Scientist: A long helical surface mixes leucines, isoleucines and aromatic rings with glutamines and asparagines. How does a binder cover the oily parts while satisfying the polar ones?

Colleague: That is the problem posed by our target, a Campylobacter nuclease-associated modular DNA-binding 1 domain-containing protein. All structures and outcomes here are computed predictions, untested by experiment.

Scientist: The target sequence is: MPKNIKDKVLSIRITSQQNSKLSDMARELKISRSEIISYLIDNGTINSESIKKKELYPTIITYFARPFNNINQMAKKLNIAYKTSGNIDLKTILQTQEELYKVQSVLTEILSLIRNNYDS

The starting minibinder, with two helices joined by a loop, is: MRRRRGHEEVLEEAEERLERIRELNSELDEEVKKEANSGGPSPPTLELIQRLIDLAQEFLRVLAKRIA

The two are predicted to dock like this:
């Protein structure tokens, strides 16, 4: 691959958060900030589909966060109760089962949404 | 047909985990019915619940790799 000569100067304003990310990347990868920017320009792409998918992903995570936390907390309570007394309340088991069916339904819907967006 | 192998493979992995979740939820139904009739939860019920949680986490992790 032919190498390009770096003879142009780029001046841009960036936020403090962006500056911290650039510094962290340079430290982790052990290359200069300038080389990171050059790499991103050479290899980065901007397209509307990638932006749309990034918006979908946070929505999916938010939709799941509460049921997932509930199930994890219920699983912890069940394990503690079992280890402590060897007996677990049937009502708690049924509530946990109900939440697991809700998760199954949500996962089914997520897969359907992804198929509709990718198989267009 | 190499053009869509990565996309289809991710969807197949996610769907396989979802199908396993459905199977384990059915198994959980059976175990809970046994416990309701015999008066107490059993280690298989707790194990099924934990496996269902793990599979749901794997489902999300598989999709996150594809989207990210």
């Amino acid at each position: 691959m032919p190498k390009n000569i770096k003879d142009k100067v780029l001046s841009i304003r960036i936020t403090s958060q962006q500056n911290s990310k650039l510094s962290d990347m340079a430290r982790e990868l052990k290359i200069s900030r300038s080389e990171i920017i050059s790499y991103l320009i050479d290899n980065g792409t901007i397209n509307s589909e990638s932006i749309k998918k990034k918006e979908l992903y946070p929505t999916i995570i938010t939709y799941f966060a509460r049921p997932f936390n509930n199930i994890n907390q219920m699983a912890k309570k069940l394990n503690i109760a079992y280890k402590t007394s060897g007996n677990i309340d049937l009502k708690t088991i049924l509530q946990t089962q109900e939440e697991l069916y809700k998760v199954q339904s949500v996962l089914t819907e997520i897969l359907s949404l992804i198929r509709n967006n990718y198989d267009s | 047909m190499r053009r869509r192998r990565g996309h289809e493979e991710v969807l197949e992995e996610a769907e396989e985990r979802l199908e396993r979740i459905r199977e384990l939820n059915s198994e959980l139904d059976e175990e809970v019915k046994k416990e309701a009739n015999s008066g107490g939860p059993s280690p298989p019920t707790l194990e099924l619940i934990q496996r269902l949680i793990d599979l749901a986490q794997e489902f999300l992790r598989v999709l996150a790799k594809r989207i990210a």

That is our first incumbent, the best design so far. What comes of binder Leu11 to Ala in the first helix, with Ala64 to Asp in the second?

Colleague: The design ranks about the same. Ala11 keeps leucine's contact with target Arg115 but no longer reaches Ile114. Ala64 only grazes target Tyr57, and Asp64 finds no lasting partner. Both positions seem to have some latitude.

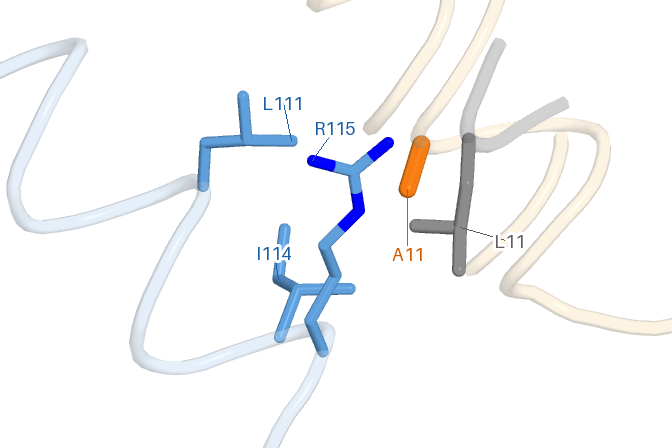
Leu11 to Ala near target Leu111, Ile114 and Arg115, with the old side chain gray, the new one orange and target residues blue. In every panel, a dashed line is a polar contact in that particular model; the discussion ignores those that don't recur across predictions.

Scientist: What about Leu28 to Tyr and Phe59 to Tyr, one in each helix?

Colleague: They are predicted to impair binding. Position 28 extends from target Gln97 to Ile93 and Leu100, and position 59 from Leu107 to Phe64. Both tyrosines hydrogen-bond to target backbone. However, binder Asn25 loses its backbone hydrogen bond with Tyr101, and binder Ile49 leaves Leu100, so accommodating them may disturb the existing fit.

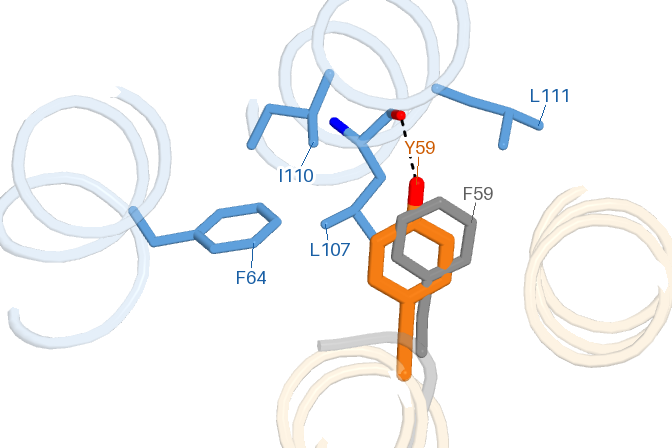
Phe59 to Tyr beside target Phe64, Leu107, Ile110 and Leu111.

Scientist: And Leu28 to Ile with Ile49 to Leu, in the second helix?

Colleague: This ranks far lower, with no reliable placement of the binder. In the incumbent, Leu28 meets target Gln97, and Ile49 meets Thr96 and Leu100. These replacements only move a side-chain branch, so shape may matter here, though either could be responsible.

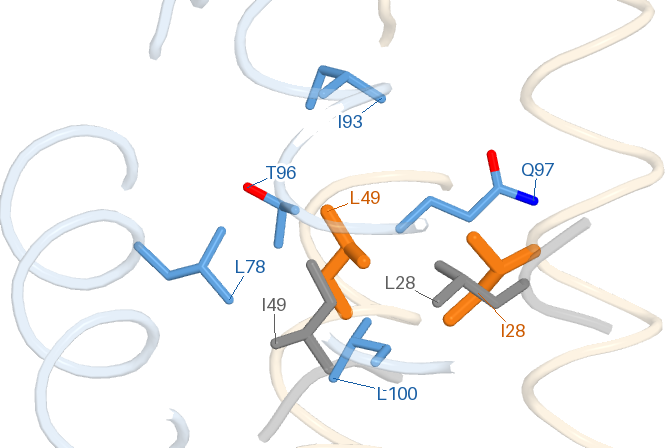
Ile49 to Leu and Leu28 to Ile among target Leu78, Ile93, Thr96, Gln97 and Leu100.

Scientist: How do Ile21 to Met and Ala56 to Val fare, midway along the helices?

Colleague: Predicted binding is essentially unchanged. Met21 keeps target Gln104 and adds Val103, while position 56 trades Phe68 for Val103. There appears to be room for more hydrocarbon, without an evident reward.

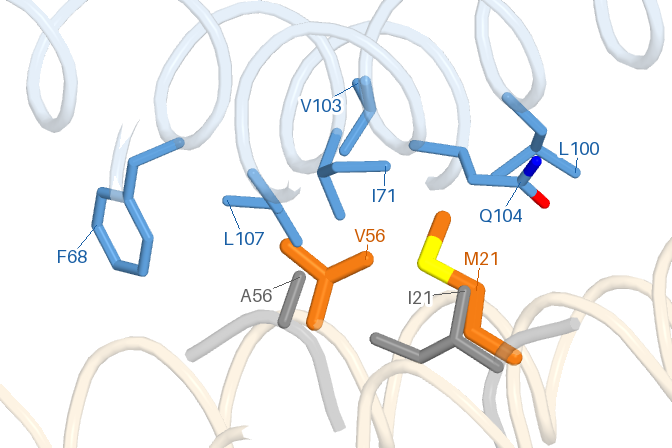
Ala56 to Val and Ile21 to Met near target Phe68, Ile71, Leu100, Val103, Gln104 and Leu107.

Scientist: Take His7 to Arg and Asp29 to Trp, at opposite ends of the first helix.

Colleague: Together they are expected to reduce affinity. Arg7 lies against target Tyr118, as histidine does. Trp29 touches target Gln97 but gives up aspartate's hydrogen bond to it. The ring's bulk or the new charge at position 7 might be the cost.

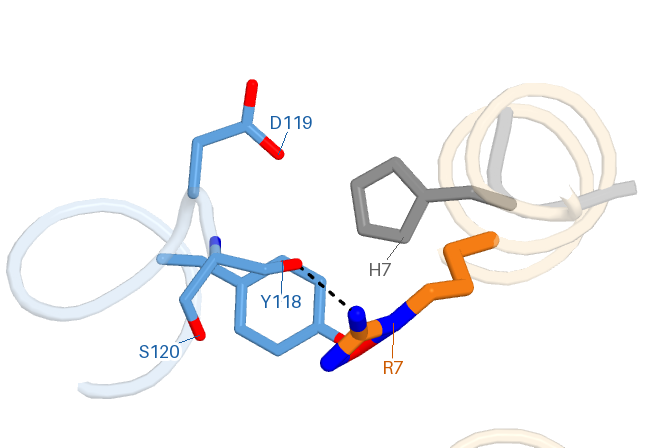
His7 to Arg beside target Tyr118, Asp119 and Ser120.

Scientist: What happens with Leu11 to Gln and Ile49 to His?

Colleague: The design ranks far worse, and its binding arrangement is uncertain. Polar groups replace hydrocarbon that meets target Ile114 and Arg115 at position 11, and Thr96 and Leu100 at position 49. Both replacements at Ile49 accompany large drops, which makes it a suspect.

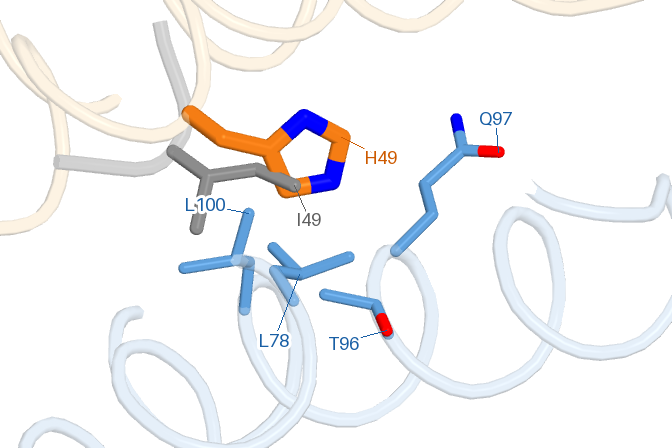
Ile49 to His among target Leu78, Thr96, Gln97 and Leu100.

Scientist: Suppose Leu11 to Gln comes instead with Leu46 to Met, early in the second helix.

Colleague: That is predicted to bind worse. Gln11 keeps target Arg115 but exchanges Ile114 for Leu111. Met46 retains target Leu78 and Ile88, while both it and binder Pro43 lose Tyr82. Uncovering that ring could hurt, as could an amide beside leucine.

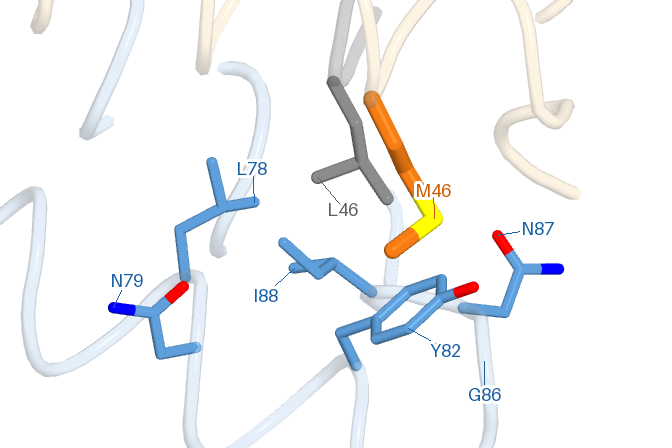
Leu46 to Met near target Leu78, Asn79, Tyr82, Gly86, Asn87 and Ile88.

Scientist: What of Asp29 to Ile and Ala56 to Ile?

Colleague: The ranking holds about level. Ile29 touches target Gln97 without a hydrogen bond, so that bond looks dispensable. Ile56 leaves target Phe68 for Ile71, Val103 and Leu107. Losses elsewhere, including binder Pro43 against Tyr82, may offset that nonpolar coverage.

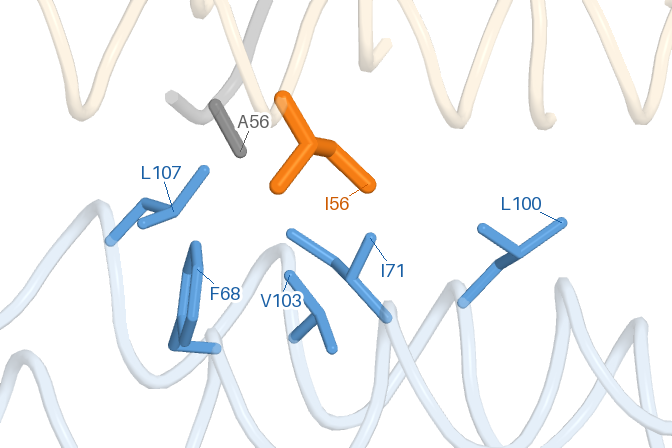
Ala56 to Ile amid target Phe68, Ile71, Leu100, Val103 and Leu107.

Scientist: And Asp29 to Ile with Leu63 to Trp, late in the second helix?

Colleague: This is predicted to bind far worse, with no dependable docking. Since Ile29 is tolerated in the previous design, suspicion falls on Trp63. Leucine there rests against target Ile114, where an indole may be too large.

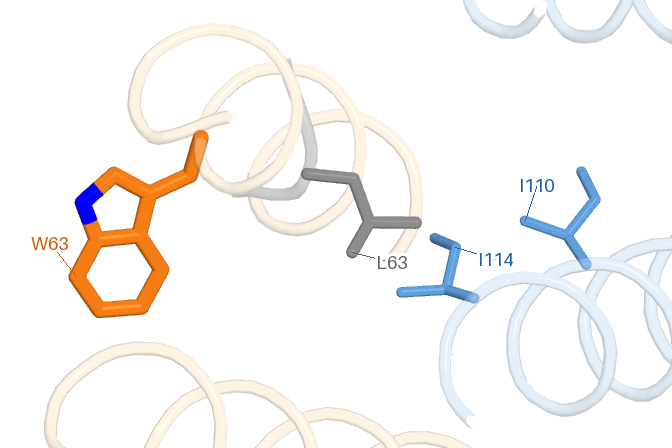
Leu63 to Trp near target Ile110 and Ile114, with the variant overlaid on the earlier design's pose.

Scientist: How about Leu18 to Met in the first helix and Leu60 to His in the second?

Colleague: A large reduction in affinity is expected, and the modelled complex is unreliable. Leu18 normally covers target Leu107 and Thr108, and Leu60 meets Phe64 and Phe68. Flexible methionine or a short polar ring could fit poorly, but the pair does not reveal which.

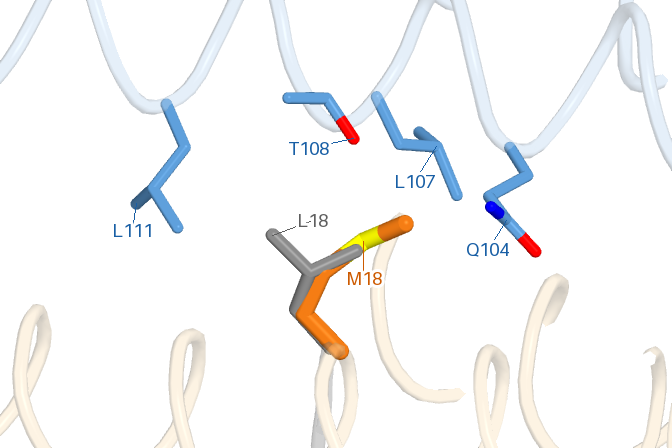
Leu18 to Met beside target Gln104, Leu107, Thr108 and Leu111.

Scientist: What follows from Asn25 to Asp in the first helix, with Ala64 to Gly?

Colleague: It ranks far lower, leaving the binder's position in doubt. Asn25 lies against target Tyr101, shares a backbone hydrogen bond with it, and bonds to Gln104. Aspartate removes a side-chain donor and adds charge, which may spoil that network. Glycine could also weaken the second helix.

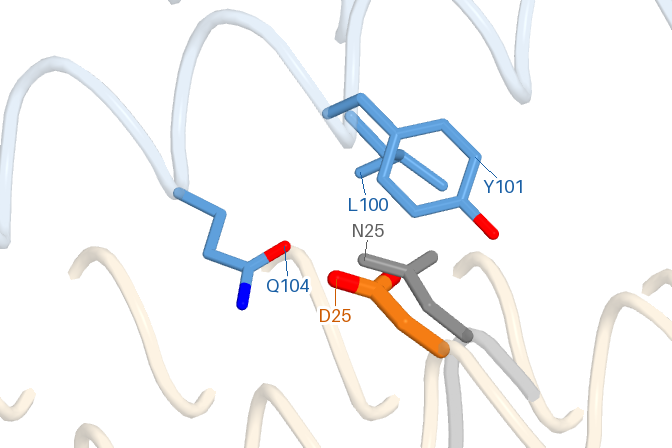
Asn25 to Asp near target Leu100, Tyr101 and Gln104.

Scientist: Consider Arg22 to Lys in the first helix, with Leu46 to Met.

Colleague: The design ranks much like the incumbent. Lys22 stays against target Gln104 but lacks arginine's hydrogen bond to Thr108. Met46 keeps target Leu78 and Tyr82, exchanging Ile88 for Asn79. Methionine can evidently be tolerated, casting some suspicion on Gln11 in their earlier pairing.

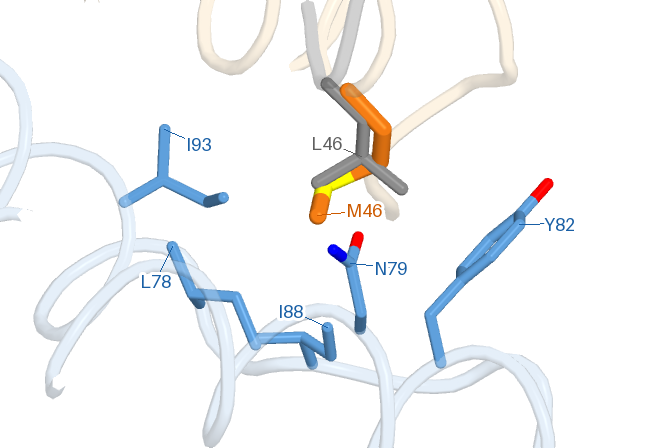
Leu46 to Met among target Leu78, Asn79, Tyr82, Ile88 and Ile93.

Scientist: And Leu46 to Lys with Gln50 to Asn, a helical turn apart?

Colleague: Predicted affinity hardly changes. Lys46 leaves target Leu78 and Ile88 but lies along Asn79 and Tyr82, while binder Ile49 picks up Leu78, perhaps compensating. Either amide at position 50 only brushes target Ala75 and Asn79.

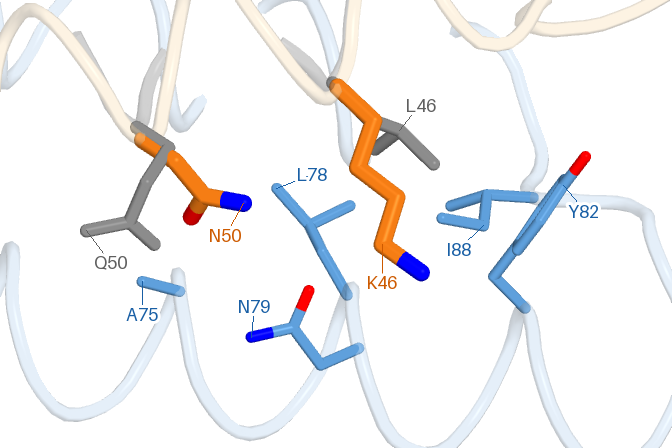
Leu46 to Lys and Gln50 to Asn near target Ala75, Leu78, Asn79, Tyr82 and Ile88.

Scientist: What about Ile21 to Tyr, with Pro41 to Ala in the loop?

Colleague: This ranks higher and becomes the incumbent, carrying both replacements forward. Tyr21 keeps target Gln104, adds Leu100 and Val103, and hydrogen-bonds to the Leu100 backbone. Ala41 retains target Ile88 but loses Ile93. A ring with an anchoring hydroxyl may offer what methionine cannot, though the loop replacement could contribute too.

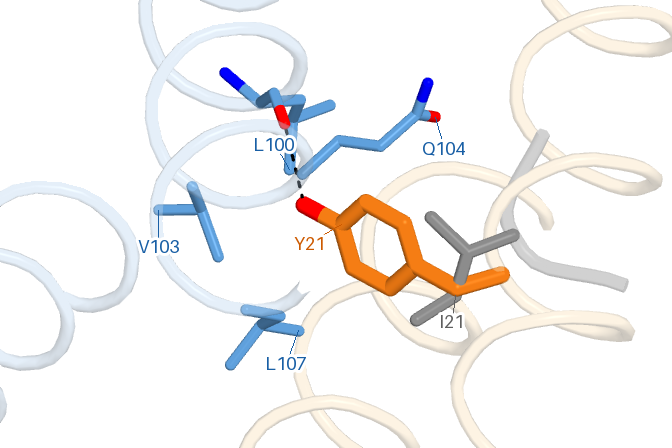
Ile21 to Tyr beside target Leu100, Val103, Gln104 and Leu107.

Scientist: On that incumbent, how do His7 to Gln and Leu60 to Arg fare?

Colleague: They leave predicted binding about the same. Gln7 preserves the contact with target Tyr118. Arg60 keeps target Phe64 but loses Phe68. Unlike histidine, arginine has a long stem that may cover a ring while its polar end reaches water.

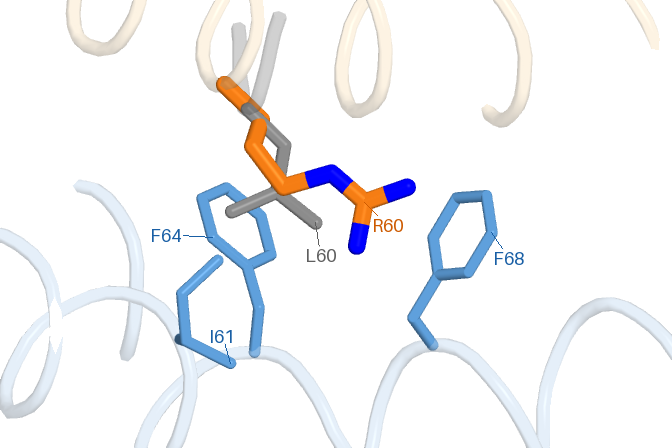
Leu60 to Arg near target Ile61, Phe64 and Phe68.

Scientist: And Arg22 to Leu with Phe59 to Asn?

Colleague: The ranking barely moves. Leu22 keeps target Gln104 without bonding to Thr108. Asn59 retains target Leu107 but loses Ile110 and Leu111, which phenylalanine covers in this incumbent. Binder Leu63 now reaches Leu111, and binder Glu8 forms a salt bridge with Arg115, possibly making up the difference.

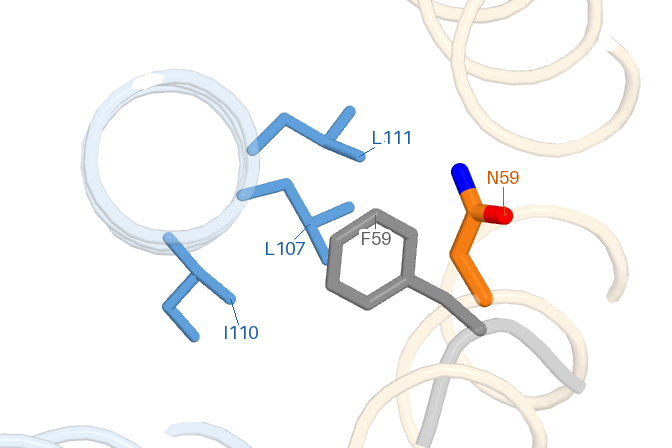
Phe59 to Asn beside target Leu107, Ile110 and Leu111.

Scientist: What comes of Leu11 to Pro and Glu15 to Asn, both in the first helix?

Colleague: No clear change in affinity is expected. Pro11 still meets target Ile114, and Asn15 keeps Leu111 but loses the salt bridge to Arg115. Proline usually strains a helix, and the contacts do not clearly explain this tolerance.

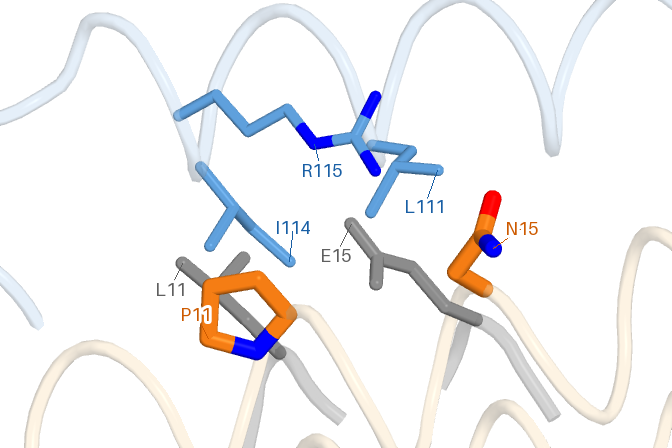
Leu11 to Pro and Glu15 to Asn near target Leu111, Ile114 and Arg115.

Scientist: How about Ile53 to Val with Leu60 to Arg, both in the second helix?

Colleague: They are predicted to improve binding, and both enter the new incumbent. Val53 keeps target Ile71 and adds Asn72, while Arg60 retains Phe68 but loses Phe64. Binder Gln50 gains a hydrogen bond to Asn79, and binder Tyr21 reaches Leu107. Arg60 brings no gain alongside Gln7, so the smaller valine may help the helix settle, although it is never tested alone.

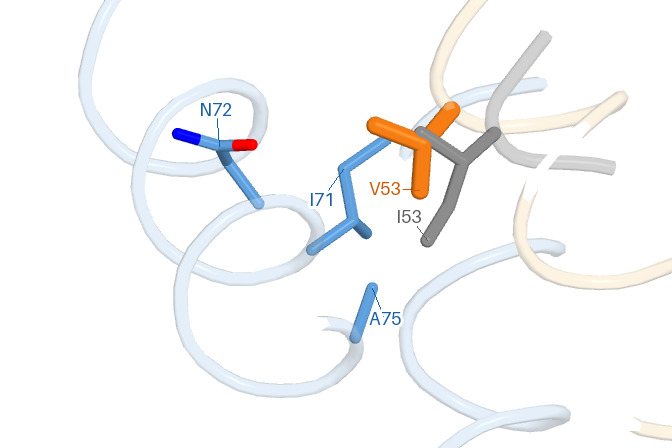
Ile53 to Val beside target Ile71, Asn72 and Ala75.

Scientist: And Gly40 to Tyr in the loop, with Gln57 to Asn in the second helix?

Colleague: The design ranks level with the incumbent, which stays. Gly40 only skims the target's loop, whereas Tyr40 lies against Asn87 and Asp89. Position 57 trades a faint contact with target Phe68 for a hydrogen bond to Asn72. These polar groups may be equally well served by water.

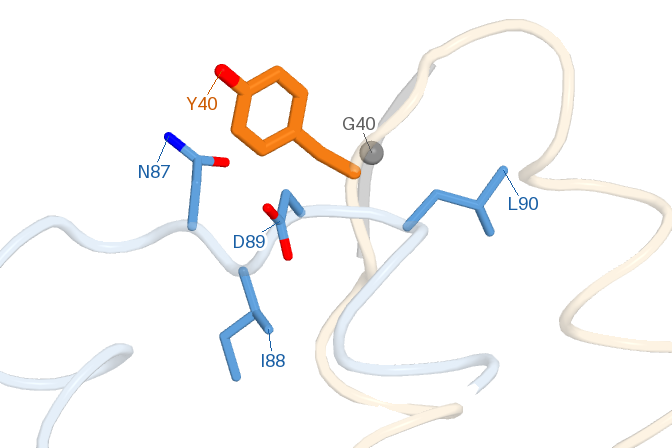
Gly40 to Tyr near target Asn87, Ile88, Asp89 and Leu90.

Scientist: Which design is best overall?

Colleague: The one combining Ile21 to Tyr, Pro41 to Ala, Ile53 to Val and Leu60 to Arg. It ranks far higher than the start, with a confidently predicted interface.

Its sequence is: MRRRRGHEEVLEEAEERLERYRELNSELDEEVKKEANSGGASPPTLELIQRLVDLAQEFRRVLAKRIA

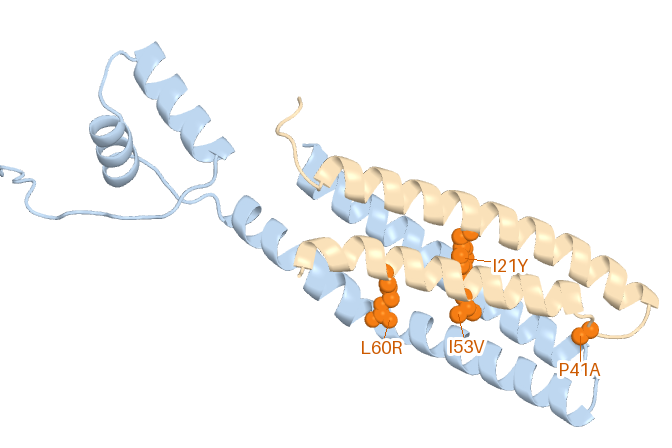
The whole final complex, with the target pale blue, the binder pale orange and side chains differing from the start as orange spheres.

Scientist: So what does this target want from a binder?

Colleague: The predictions favor closely fitted hydrocarbon with well-placed hydrogen bonds. Binder Leu18, Ile49 and Leu63 cover the nonpolar stretch that includes target Leu100, Leu107 and Ile114. In the middle, they favor tyrosine at 21, bonded to the Leu100 backbone, and asparagine at 25 beside Tyr101 and Gln104, with Leu28 against Gln97. Compact valine at 53 suits target Ile71 and Asn72, accompanied by long-stemmed arginine at 60 against Phe68. Binder positions 15, 22, 46 and 56 are more forgiving.

Because replacements come in pairs, the cautions are inferences. The predictions argue against reshaping Leu28 or Ile49, putting charge at 25, glutamine at 11, or tryptophan at 29 or 63, and against pairing Met18 with His60. Extra contacts alone do not reliably improve predicted binding, so they favor additions that preserve the surrounding fit.